Target, the acid stress chaperone HdeA from Alphaproteobacteria: MPMRNSLFVLLSLVMAAGAASAEEASVDLAGIGGRTCAYWLSSRDHRQEGTVWIYGFWSGLNYVAVSSQQDQSKANDATMIAAVEAACKGKPSRILATAAWSAYIDSSGK

Starting design, a 65-residue minibinder: SAMPFLNLFAATPSGAKFFVAQMSEEKTRKFFSKKDLKEFGEAFKEQYKDNPELVKEFLAILAES

Here is the predicted structure of the unmutated complex.
């Protein structure tokens, strides 16, 4: 009898964990960059789409850096994607563009 | 200076909203100099005067830095 409440609590925790993947941190950006990190990482097709989006985003940031005589990110493609993925896994409800920006500024002074 | 990044983000309403959201994080604030952020803030207020909640959010972040 005393274990019924513990079982319901465990079921509630499982349900809550499943709900977190759909958080709406709305930023009105074009493409998959406005979707969550969880969305980017949810399938191979989304990963491929988001990876291409990240390349374009970082390329645009580097274009601005070069034309402004600022340090650009020197990360190669694999390092860039690994950094954005790590940022995303730390907080999957985060917007992909936010994770990509966060990773970019970490890499841009090196 | 990193001012061209500020101008890039502020060029569109969606970019401005994105940028203000990033400014909640300390490492984004430290990426820009305080002088540039103050100068940008005056231009930002005028450009986005029709979105006073966005302007208020941005200026509040600057006051805390």
């Amino acid at each position: 009898m005393p274990m019924r409440n513990s079982l319901f609590v465990l079921l509630s925790l499982v349900m809550a964990a499943g709900a977190a993947s759909a958080e709406e941190a709305s930023v009105d950006l074009a493409g998959i960059g406005g979707r969550t990190c969880a969305y980017w990482l949810s399938s191979r097709d989304h990963r491929q789409e988001g990876t291409v989006w990240i390349y374009g985003f970082w390329s645009g940031l580097n274009y601005v850096a070069v034309s402004s005589q600022q340090d650009q990110s020197k990360a190669n493609d694999a390092t860039m994607i690994a950094a954005v993925e790590a940022a995303c896994k730390g907080k999957p409800s985060r917007i992909l563009a936010t994770a990509a920006w966060s990773a970019y500024i970490d890499s841009s002074g090196k | 200076s990193a001012m061209p990044f500020l101008n890039l983000f502020a060029a569109t309403p969606s970019g401005a909203k994105f940028f203000v959201a990033q400014m909640s994080e300390e490492k984004t604030r430290k990426f820009f100099s305080k002088k540039d952020l103050k100068e940008f803030g005056e231009a930002f207020k005028e450009q986005y005067k029709d979105n006073p909640e966005l302007v208020k959010e941005f200026l509040a972040i600057l006051a805390e830095s």

The site was a largely helical face of HdeA. Its hydrophobic surface included Leu29, Phe57, Leu61, Val64, Trp101 and Ile105, bordered by polar residues such as Gln70, Ser102 and Asp106. The starting binder met this face mainly through its first three helices. All structures and binding effects were computed, and none was measured experimentally. Each trial mutated the baseline, meaning the best binder design up to that point.

## Trial 1: Thr28 to Ile

The model suggested that mutating Thr28 to Ile left affinity far lower than before. In binder helix 3, Thr28 had both hydrogen-bonded to and rested against the target's Trp101, whereas the mutant had no reliable placement. Isoleucine keeps threonine's branching but lacks its hydroxyl, so the hydrogen bond may have been important.

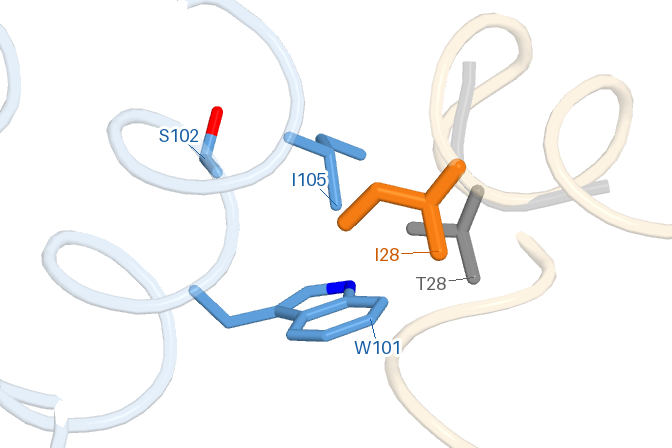
Thr28 to Ile, overlaid on the baseline pose near target Trp101, Ser102 and Ile105, with the old side chain gray, the new one orange and target residues blue. The close-ups each come from a single predicted structure, whose polar contacts are dashed; some don't hold up in repeat predictions, and the text doesn't count them.

## Trial 2: Phe18 to Asn

When Phe18 was changed to Asn, the prediction was much looser binding. The ring in helix 2 had nestled among target Leu29, Phe57, Ala97, Thr98 and Trp101. No dependable complex emerged with asparagine, which was probably too small and polar for this mostly hydrophobic pocket.

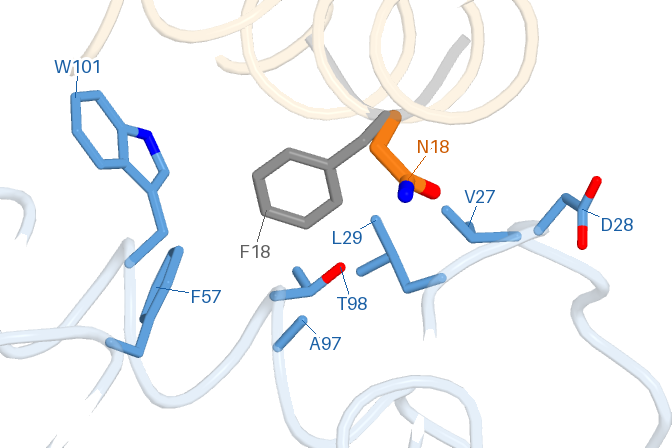
Phe18 to Asn, overlaid on the baseline pose near target Leu29, Phe57 and Trp101.

## Trial 3: Ala2 to Tyr, Thr28 to Ala

The mutant combining Ala2 to Tyr and Thr28 to Ala was expected to bind far less avidly than the baseline. Its binding mode was unresolved. Ala2, in the N-terminal loop, had only grazed target Gln70, while alanine at position 28 could not hydrogen-bond to target Trp101. That loss was consistent with trial 1, although the tyrosine may have contributed.

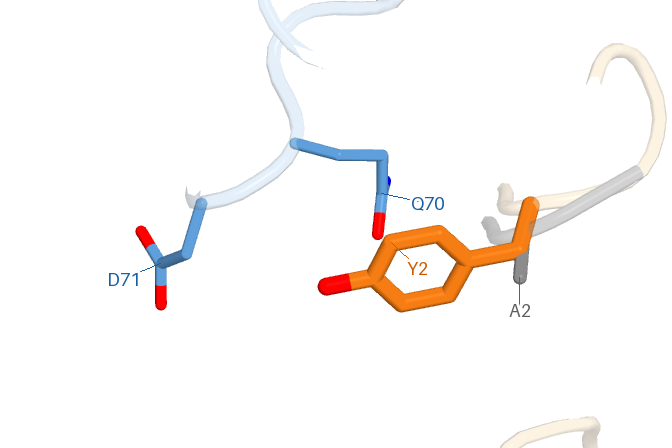
Ala2 to Tyr, overlaid on the baseline pose near target Gln70 and Asp71.

## Trial 4: Phe18 to His, Thr28 to Trp

Modelling indicated that Phe18 to His with Thr28 to Trp sharply lowered affinity. No convincing pose was found. Histidine offered the hydrophobic pocket a smaller, more polar ring, and tryptophan put bulk where a small hydroxyl-bearing residue had met target Trp101. Either could have disrupted the fit.

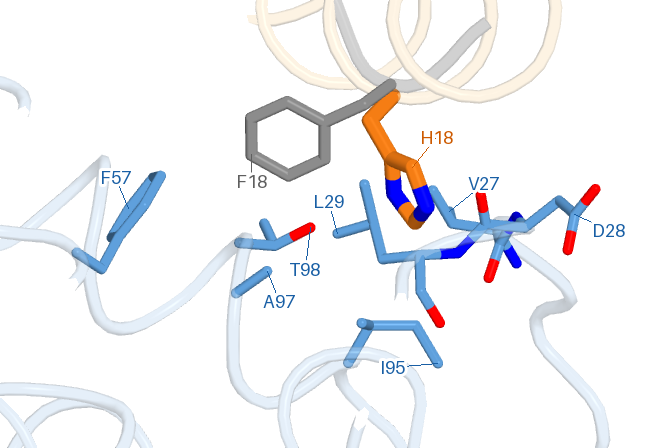
Phe18 to His, overlaid on the baseline pose near target Leu29, Phe57 and Ala97.

## Trial 5: Ser1 to Gln, Gln22 to Ile, Thr28 to Val

Introducing Ser1 to Gln, Gln22 to Ile and Thr28 to Val gave much looser predicted binding. The complex became uncertain. The backbone of Ser1 had hydrogen-bonded to target Gln70, and Gln22 in helix 2 to target Thr98. Valine nearly matches threonine in shape, which again pointed to the missing hydroxyl, but isoleucine also removed a polar group.

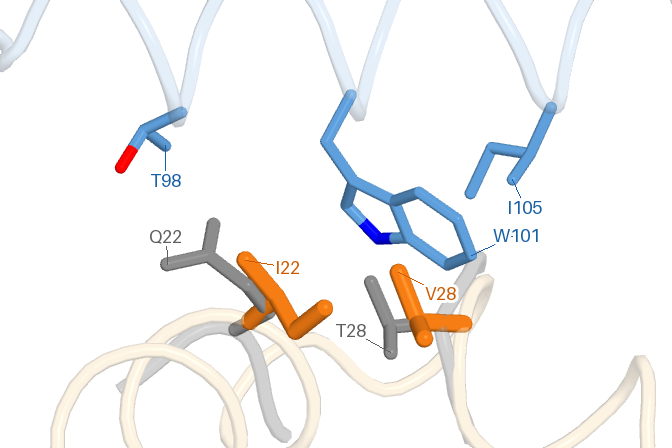
Gln22 to Ile and Thr28 to Val, overlaid on the baseline pose near target Thr98, Trp101 and Ile105.

## Trial 6: Ala21 to Glu, Met23 to Phe

The Ala21 to Glu, Met23 to Phe mutant was predicted to bind more avidly than the baseline. Neither helix 2 position made lasting target contact before or after, so the effect was presumably indirect. In helix 1, Pro4 gained contact with target Ser67, Phe5 with Ser68, and Phe9 with Phe57. Phe5 left target Leu61 and Tyr104, and Ser1 lost its hydrogen bond. Both mutations were carried forward.

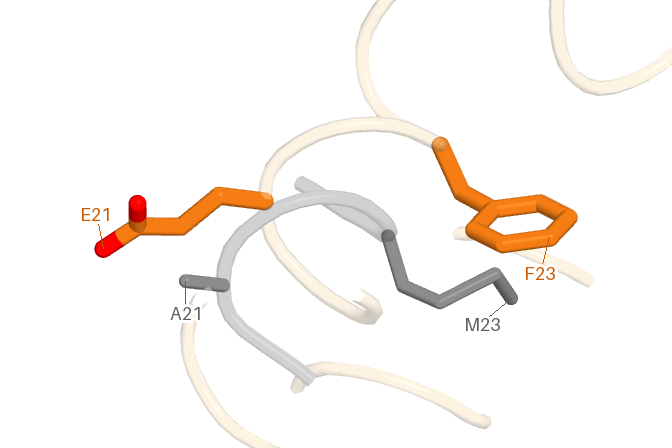
Ala21 to Glu and Met23 to Phe, with no target residue close enough to be drawn.

## Trial 7: Lys27 to Ser

The model suggested that Lys27 to Ser reduced affinity. From helix 3, lysine had formed a salt bridge with target Asp106, hydrogen-bonded to Ser102 and lain against Ile105. Serine only brushed these residues, probably because it lacked both reach and charge. Added contact between binder Gln22 and target Thr98 did not compensate.

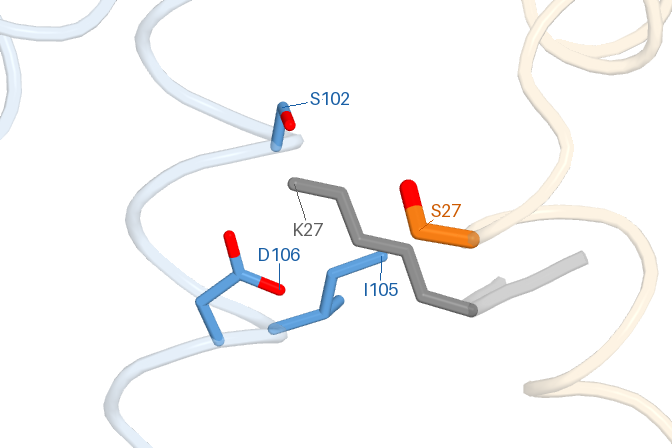
Lys27 to Ser beside target Ser102, Ile105 and Asp106.

## Trial 8: Ala11 to Pro, Phe31 to Arg, Ala63 to Lys

With Ala11 to Pro, Phe31 to Arg and Ala63 to Lys, the computed result was tighter binding. Phe31 in helix 3 had leaned on target Gln70, Ile105 and Ser108. Arginine kept the Ile105 contact and hydrogen-bonded to Gln70 and the backbones of Asp71 and Ser108, despite the nearby positive charge of target Lys110. Its long stem and polar tip plausibly suited this edge of the site.

Binder Pro4 also gained contact with target Val64. Positions 11, in a loop, and 63, in helix 5, made no persistent contacts, but indirect contributions could not be excluded. All three mutations entered the baseline.

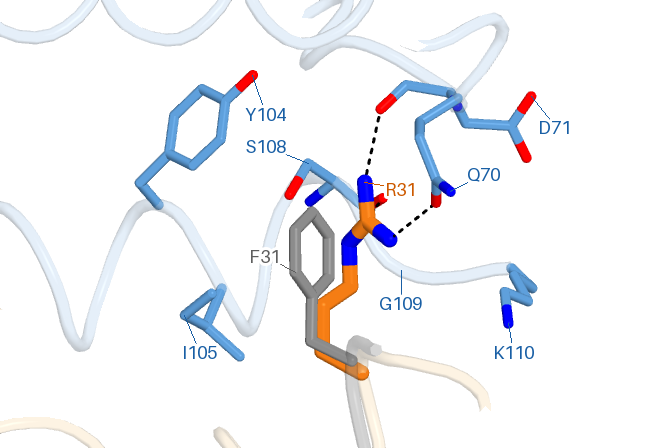
Phe31 to Arg among target Gln70, Asp71, Ile105, Ser108 and Lys110.

## Trial 9: Gln22 to Tyr, Thr28 to Met, Ser33 to Asp

The mutant carrying Gln22 to Tyr, Thr28 to Met and Ser33 to Asp was expected to bind far less avidly. It could not be docked with confidence. Tyrosine may have crowded target Thr98 and Trp101, where Gln22 had rested, and methionine lacked the hydroxyl of Thr28. Ser33, in a loop, had made no stable contact.

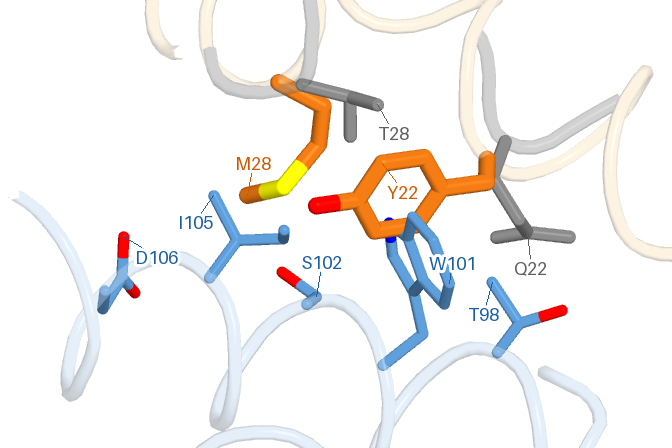
Gln22 to Tyr and Thr28 to Met, overlaid on the baseline pose near target Thr98 and Trp101.

## Trial 10: Leu8 to Ala, Phe18 to Val, Asp36 to Ala

According to the model, Leu8 to Ala, Phe18 to Val and Asp36 to Ala together left affinity far lower. No reliable pose remained. Leu8 in helix 1 had covered target Val64, and Asp36 in helix 4 had skimmed Gln70. Valine at position 18 was hydrophobic but probably underfilled the pocket, although its effect was not isolated.

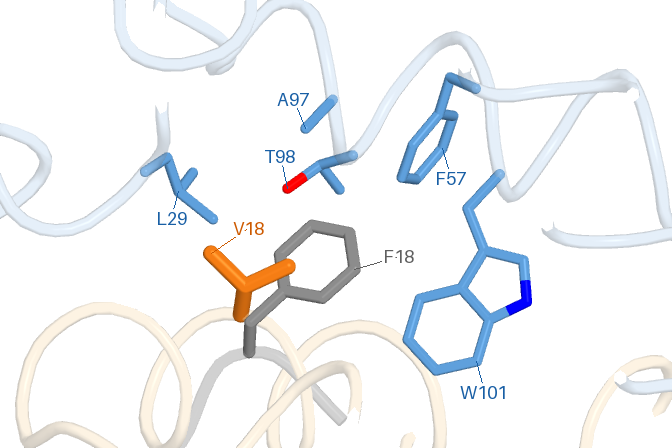
Phe18 to Val near target Leu29, Phe57 and Trp101.

## Trial 11: Pro4 to Thr, Phe19 to Trp, Phe23 to Ile

Introducing Pro4 to Thr, Phe19 to Trp and Phe23 to Ile produced much looser modelled binding. The binder shifted, and Thr4 retained target Ser68 but lost proline's contacts with Val64 and Ser67. Trp19 touched target Trp101 as Phe19 had, while Ile23 stayed off the interface.

Binder Phe9 and Phe18 both lost contact with target Trp101. Phe5 moved from target Ser68 to Leu61 and Trp101, and Gln22 regained its hydrogen bond to target Thr98. These gains apparently did not offset the disturbed aromatic packing.

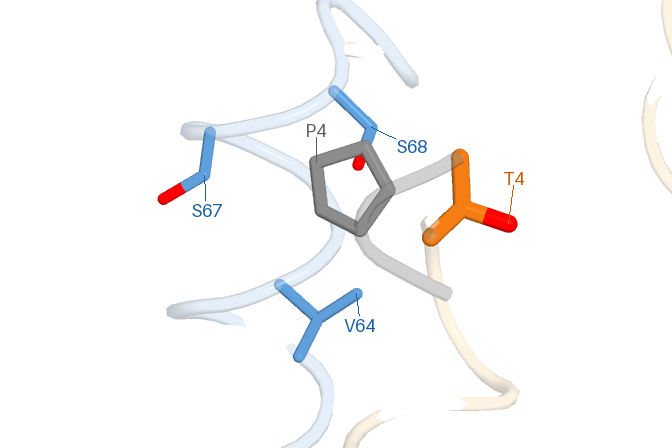
Pro4 to Thr beside target Val64, Ser67 and Ser68.

## Trial 12: Lys35 to Glu

The Lys35 to Glu mutant was predicted to bind far less avidly than the baseline. Its placement was uncertain, although Lys35 in helix 4 had made no consistent target contact. The contacts did not explain the effect of this charge reversal.

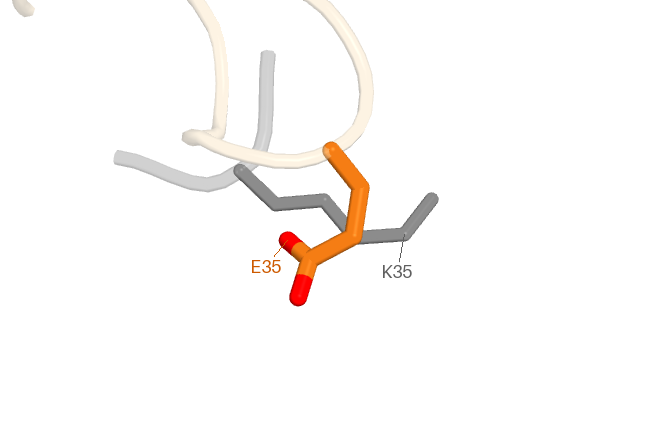
Lys35 to Glu, with no target residue close enough to be drawn.

## Trial 13: Phe5 to Leu, Phe9 to Met, Pro13 to Tyr

The model suggested that Phe5 to Leu, Phe9 to Met and Pro13 to Tyr greatly reduced affinity. No dependable complex formed. Phe5 had covered target Val64, Ala65, Ser68 and Gln70, while Phe9 had met Phe57, Leu61 and Trp101. Nonaromatic replacements may have filled this surface poorly, or losing Pro13, which made no regular contact, may have altered the start of helix 2.

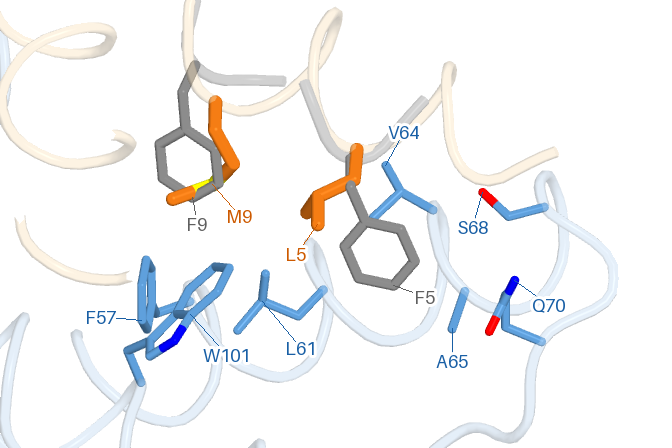
Phe5 to Leu and Phe9 to Met, overlaid on the baseline pose near target Phe57, Leu61, Val64 and Trp101.

## Trial 14: Ser1 to Leu, Lys27 to Val, Arg31 to Thr

When Ser1 to Leu, Lys27 to Val and Arg31 to Thr were introduced, predicted binding became much looser. The pose was unresolved. Ser1 had only grazed target Ser68, but the other mutations shortened two long, positive side chains. They probably put the salt bridge to target Asp106 and the hydrogen bonds around Gln70 out of reach.

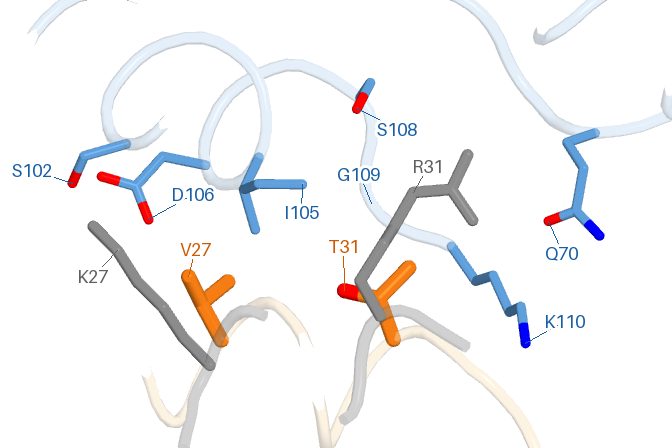
Arg31 to Thr and Lys27 to Val, overlaid on the baseline pose near target Gln70, Ile105 and Asp106.

## Trial 15: Asp36 to Tyr

The Asp36 to Tyr mutant was expected to bind far less avidly. Aspartate had made only marginal contact with target Gln70, yet the mutant had no convincing pose. The ring may have been too bulky, or the charge may have mattered, but the contacts left this open.

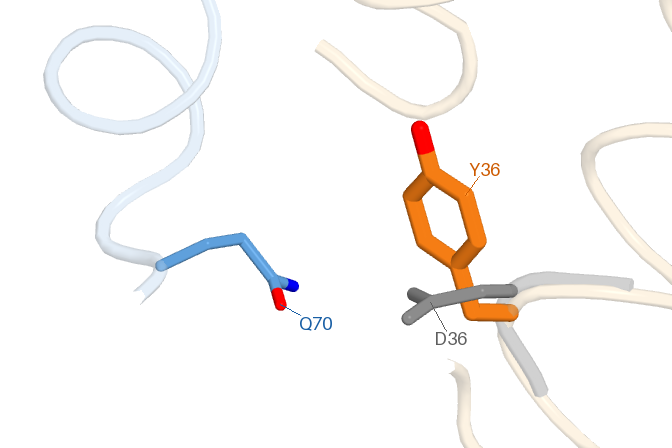
Asp36 to Tyr, overlaid on the baseline pose near target Gln70.

## Trial 16: Glu57 to Lys

Modelling indicated that Glu57 to Lys left affinity higher than before. Neither side chain at this position in binder helix 5 made lasting target contact. Binder Arg31 gained a hydrogen bond to the side chain of target Ser108, although how the charge reversal promoted it was unclear. The mutation joined the baseline.

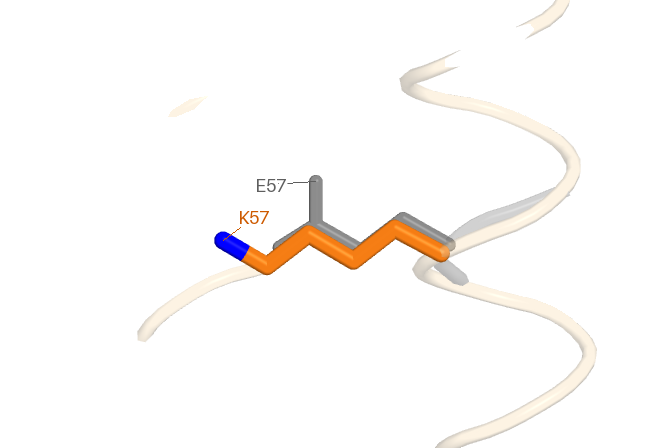
Glu57 to Lys, with no target residue close enough to be drawn.

## Trial 17: Phe5 to His, Gln22 to Met, Phe23 to Arg

With Phe5 to His, Gln22 to Met and Phe23 to Arg, the prediction was much looser binding. No trustworthy placement emerged. Histidine brought polarity to target Val64 and Ala65, and methionine removed the amide beside Thr98 and Trp101. Phe23 had lain outside the interface, so a charge there may have disturbed the binder's own packing.

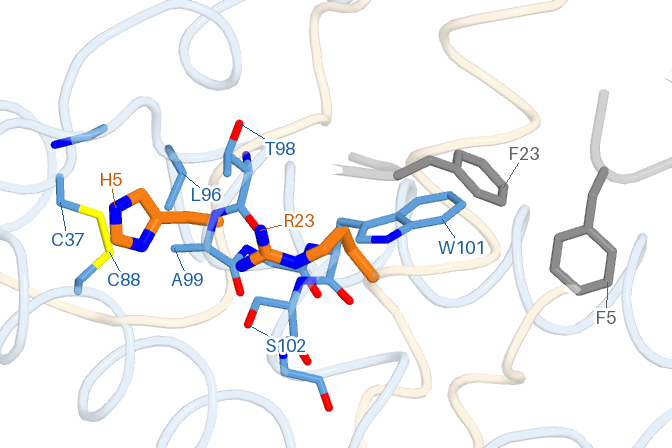
Phe5 to His and Phe23 to Arg, overlaid on the baseline pose, with target residues including Arg94, Thr98 and Trp101.

## Trial 18: Ala2 to Leu, Pro13 to Ala

The Ala2 to Leu, Pro13 to Ala mutant was computed to bind far less avidly. Its pose was unreliable, although Ala2 had only brushed target Ser68 and Gln70, and Pro13 had no stable partner. Added bulk or altered backbone geometry was a possible cause, but the contacts supplied no explanation.

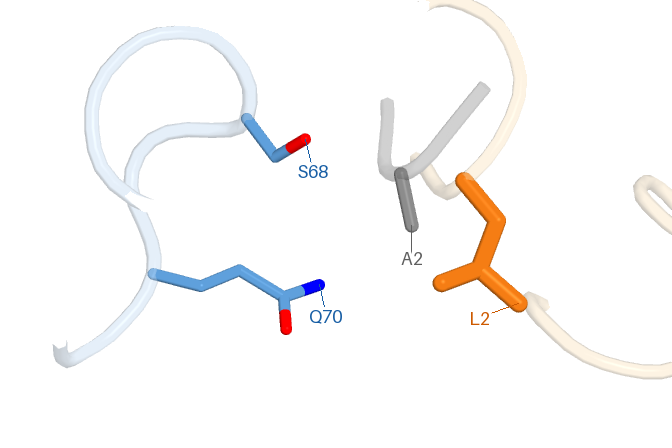
Ala2 to Leu, overlaid on the baseline pose near target Ser68 and Gln70.

## Trial 19: Thr12 to Arg, Ser14 to Leu, Lys30 to Glu

The model suggested that Thr12 to Arg, Ser14 to Leu and Lys30 to Glu left affinity far lower. The binding mode was undetermined. Thr12, in a loop, had made no lasting contact, while Ser14 in helix 2 had skimmed target Asp28, and Lys30 in helix 3 had grazed target Lys110. Leucine may have suited its acidic neighbor poorly, but such slight contacts did not account for the result.

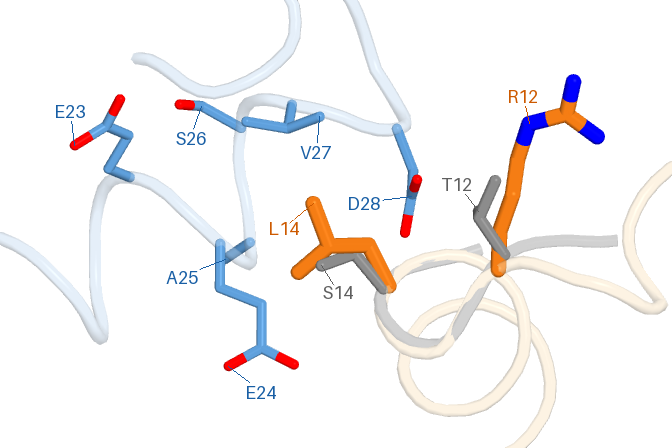
Ser14 to Leu and Thr12 to Arg, overlaid on the baseline pose near target Ser26, Val27 and Asp28.

## Final design and target preferences

The best design was that of trial 16: SAMPFLNLFAPTPSGAKFFVEQFSEEKTRKRFSKKDLKEFGEAFKEQYKDNPELVKKFLAILKES

It combined Ala11 to Pro, Ala21 to Glu, Met23 to Phe, Phe31 to Arg, Glu57 to Lys and Ala63 to Lys. Its interface was modelled with confidence, and its predicted binding was far better than the starting design's. Of the mutated residues, only Arg31 made steady target contact.

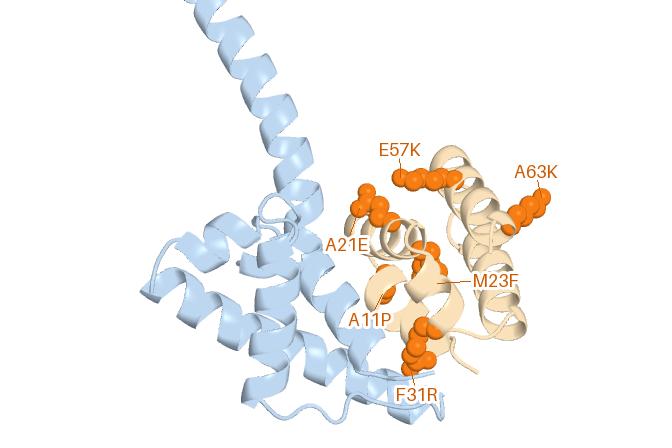
The final complex, with the target pale blue, the binder pale orange and side chains that differ from the start as orange spheres.

The predictions favored a hydrophobic center built around target Trp101. Binder Phe18 filled the adjoining pocket, supported by Phe9, Phe19 and Gln22, while Pro4, Phe5 and Leu8 covered the patch around target Val64. Position 28 favored threonine, probably for its small size and hydrogen bond to target Trp101.

At the rim, the predictions favored long, positive side chains. Binder Lys27 reached target Ser102 and Asp106. Binder Arg31 rested on target Ile105 and hydrogen-bonded to Gln70, Ser108 and the backbones of Asp71 and Gly109, with binder Asp36 also bonding to Gln70.

The predictions disfavored smaller or more polar residues at position 18, removal of the Thr28 hydroxyl and shortening of Lys27. Evidence for keeping the other aromatic residues and Arg31 came only from combined mutations. Peripheral positions also called for care, since glutamate at 35 and tyrosine at 36 each sharply weakened predicted binding.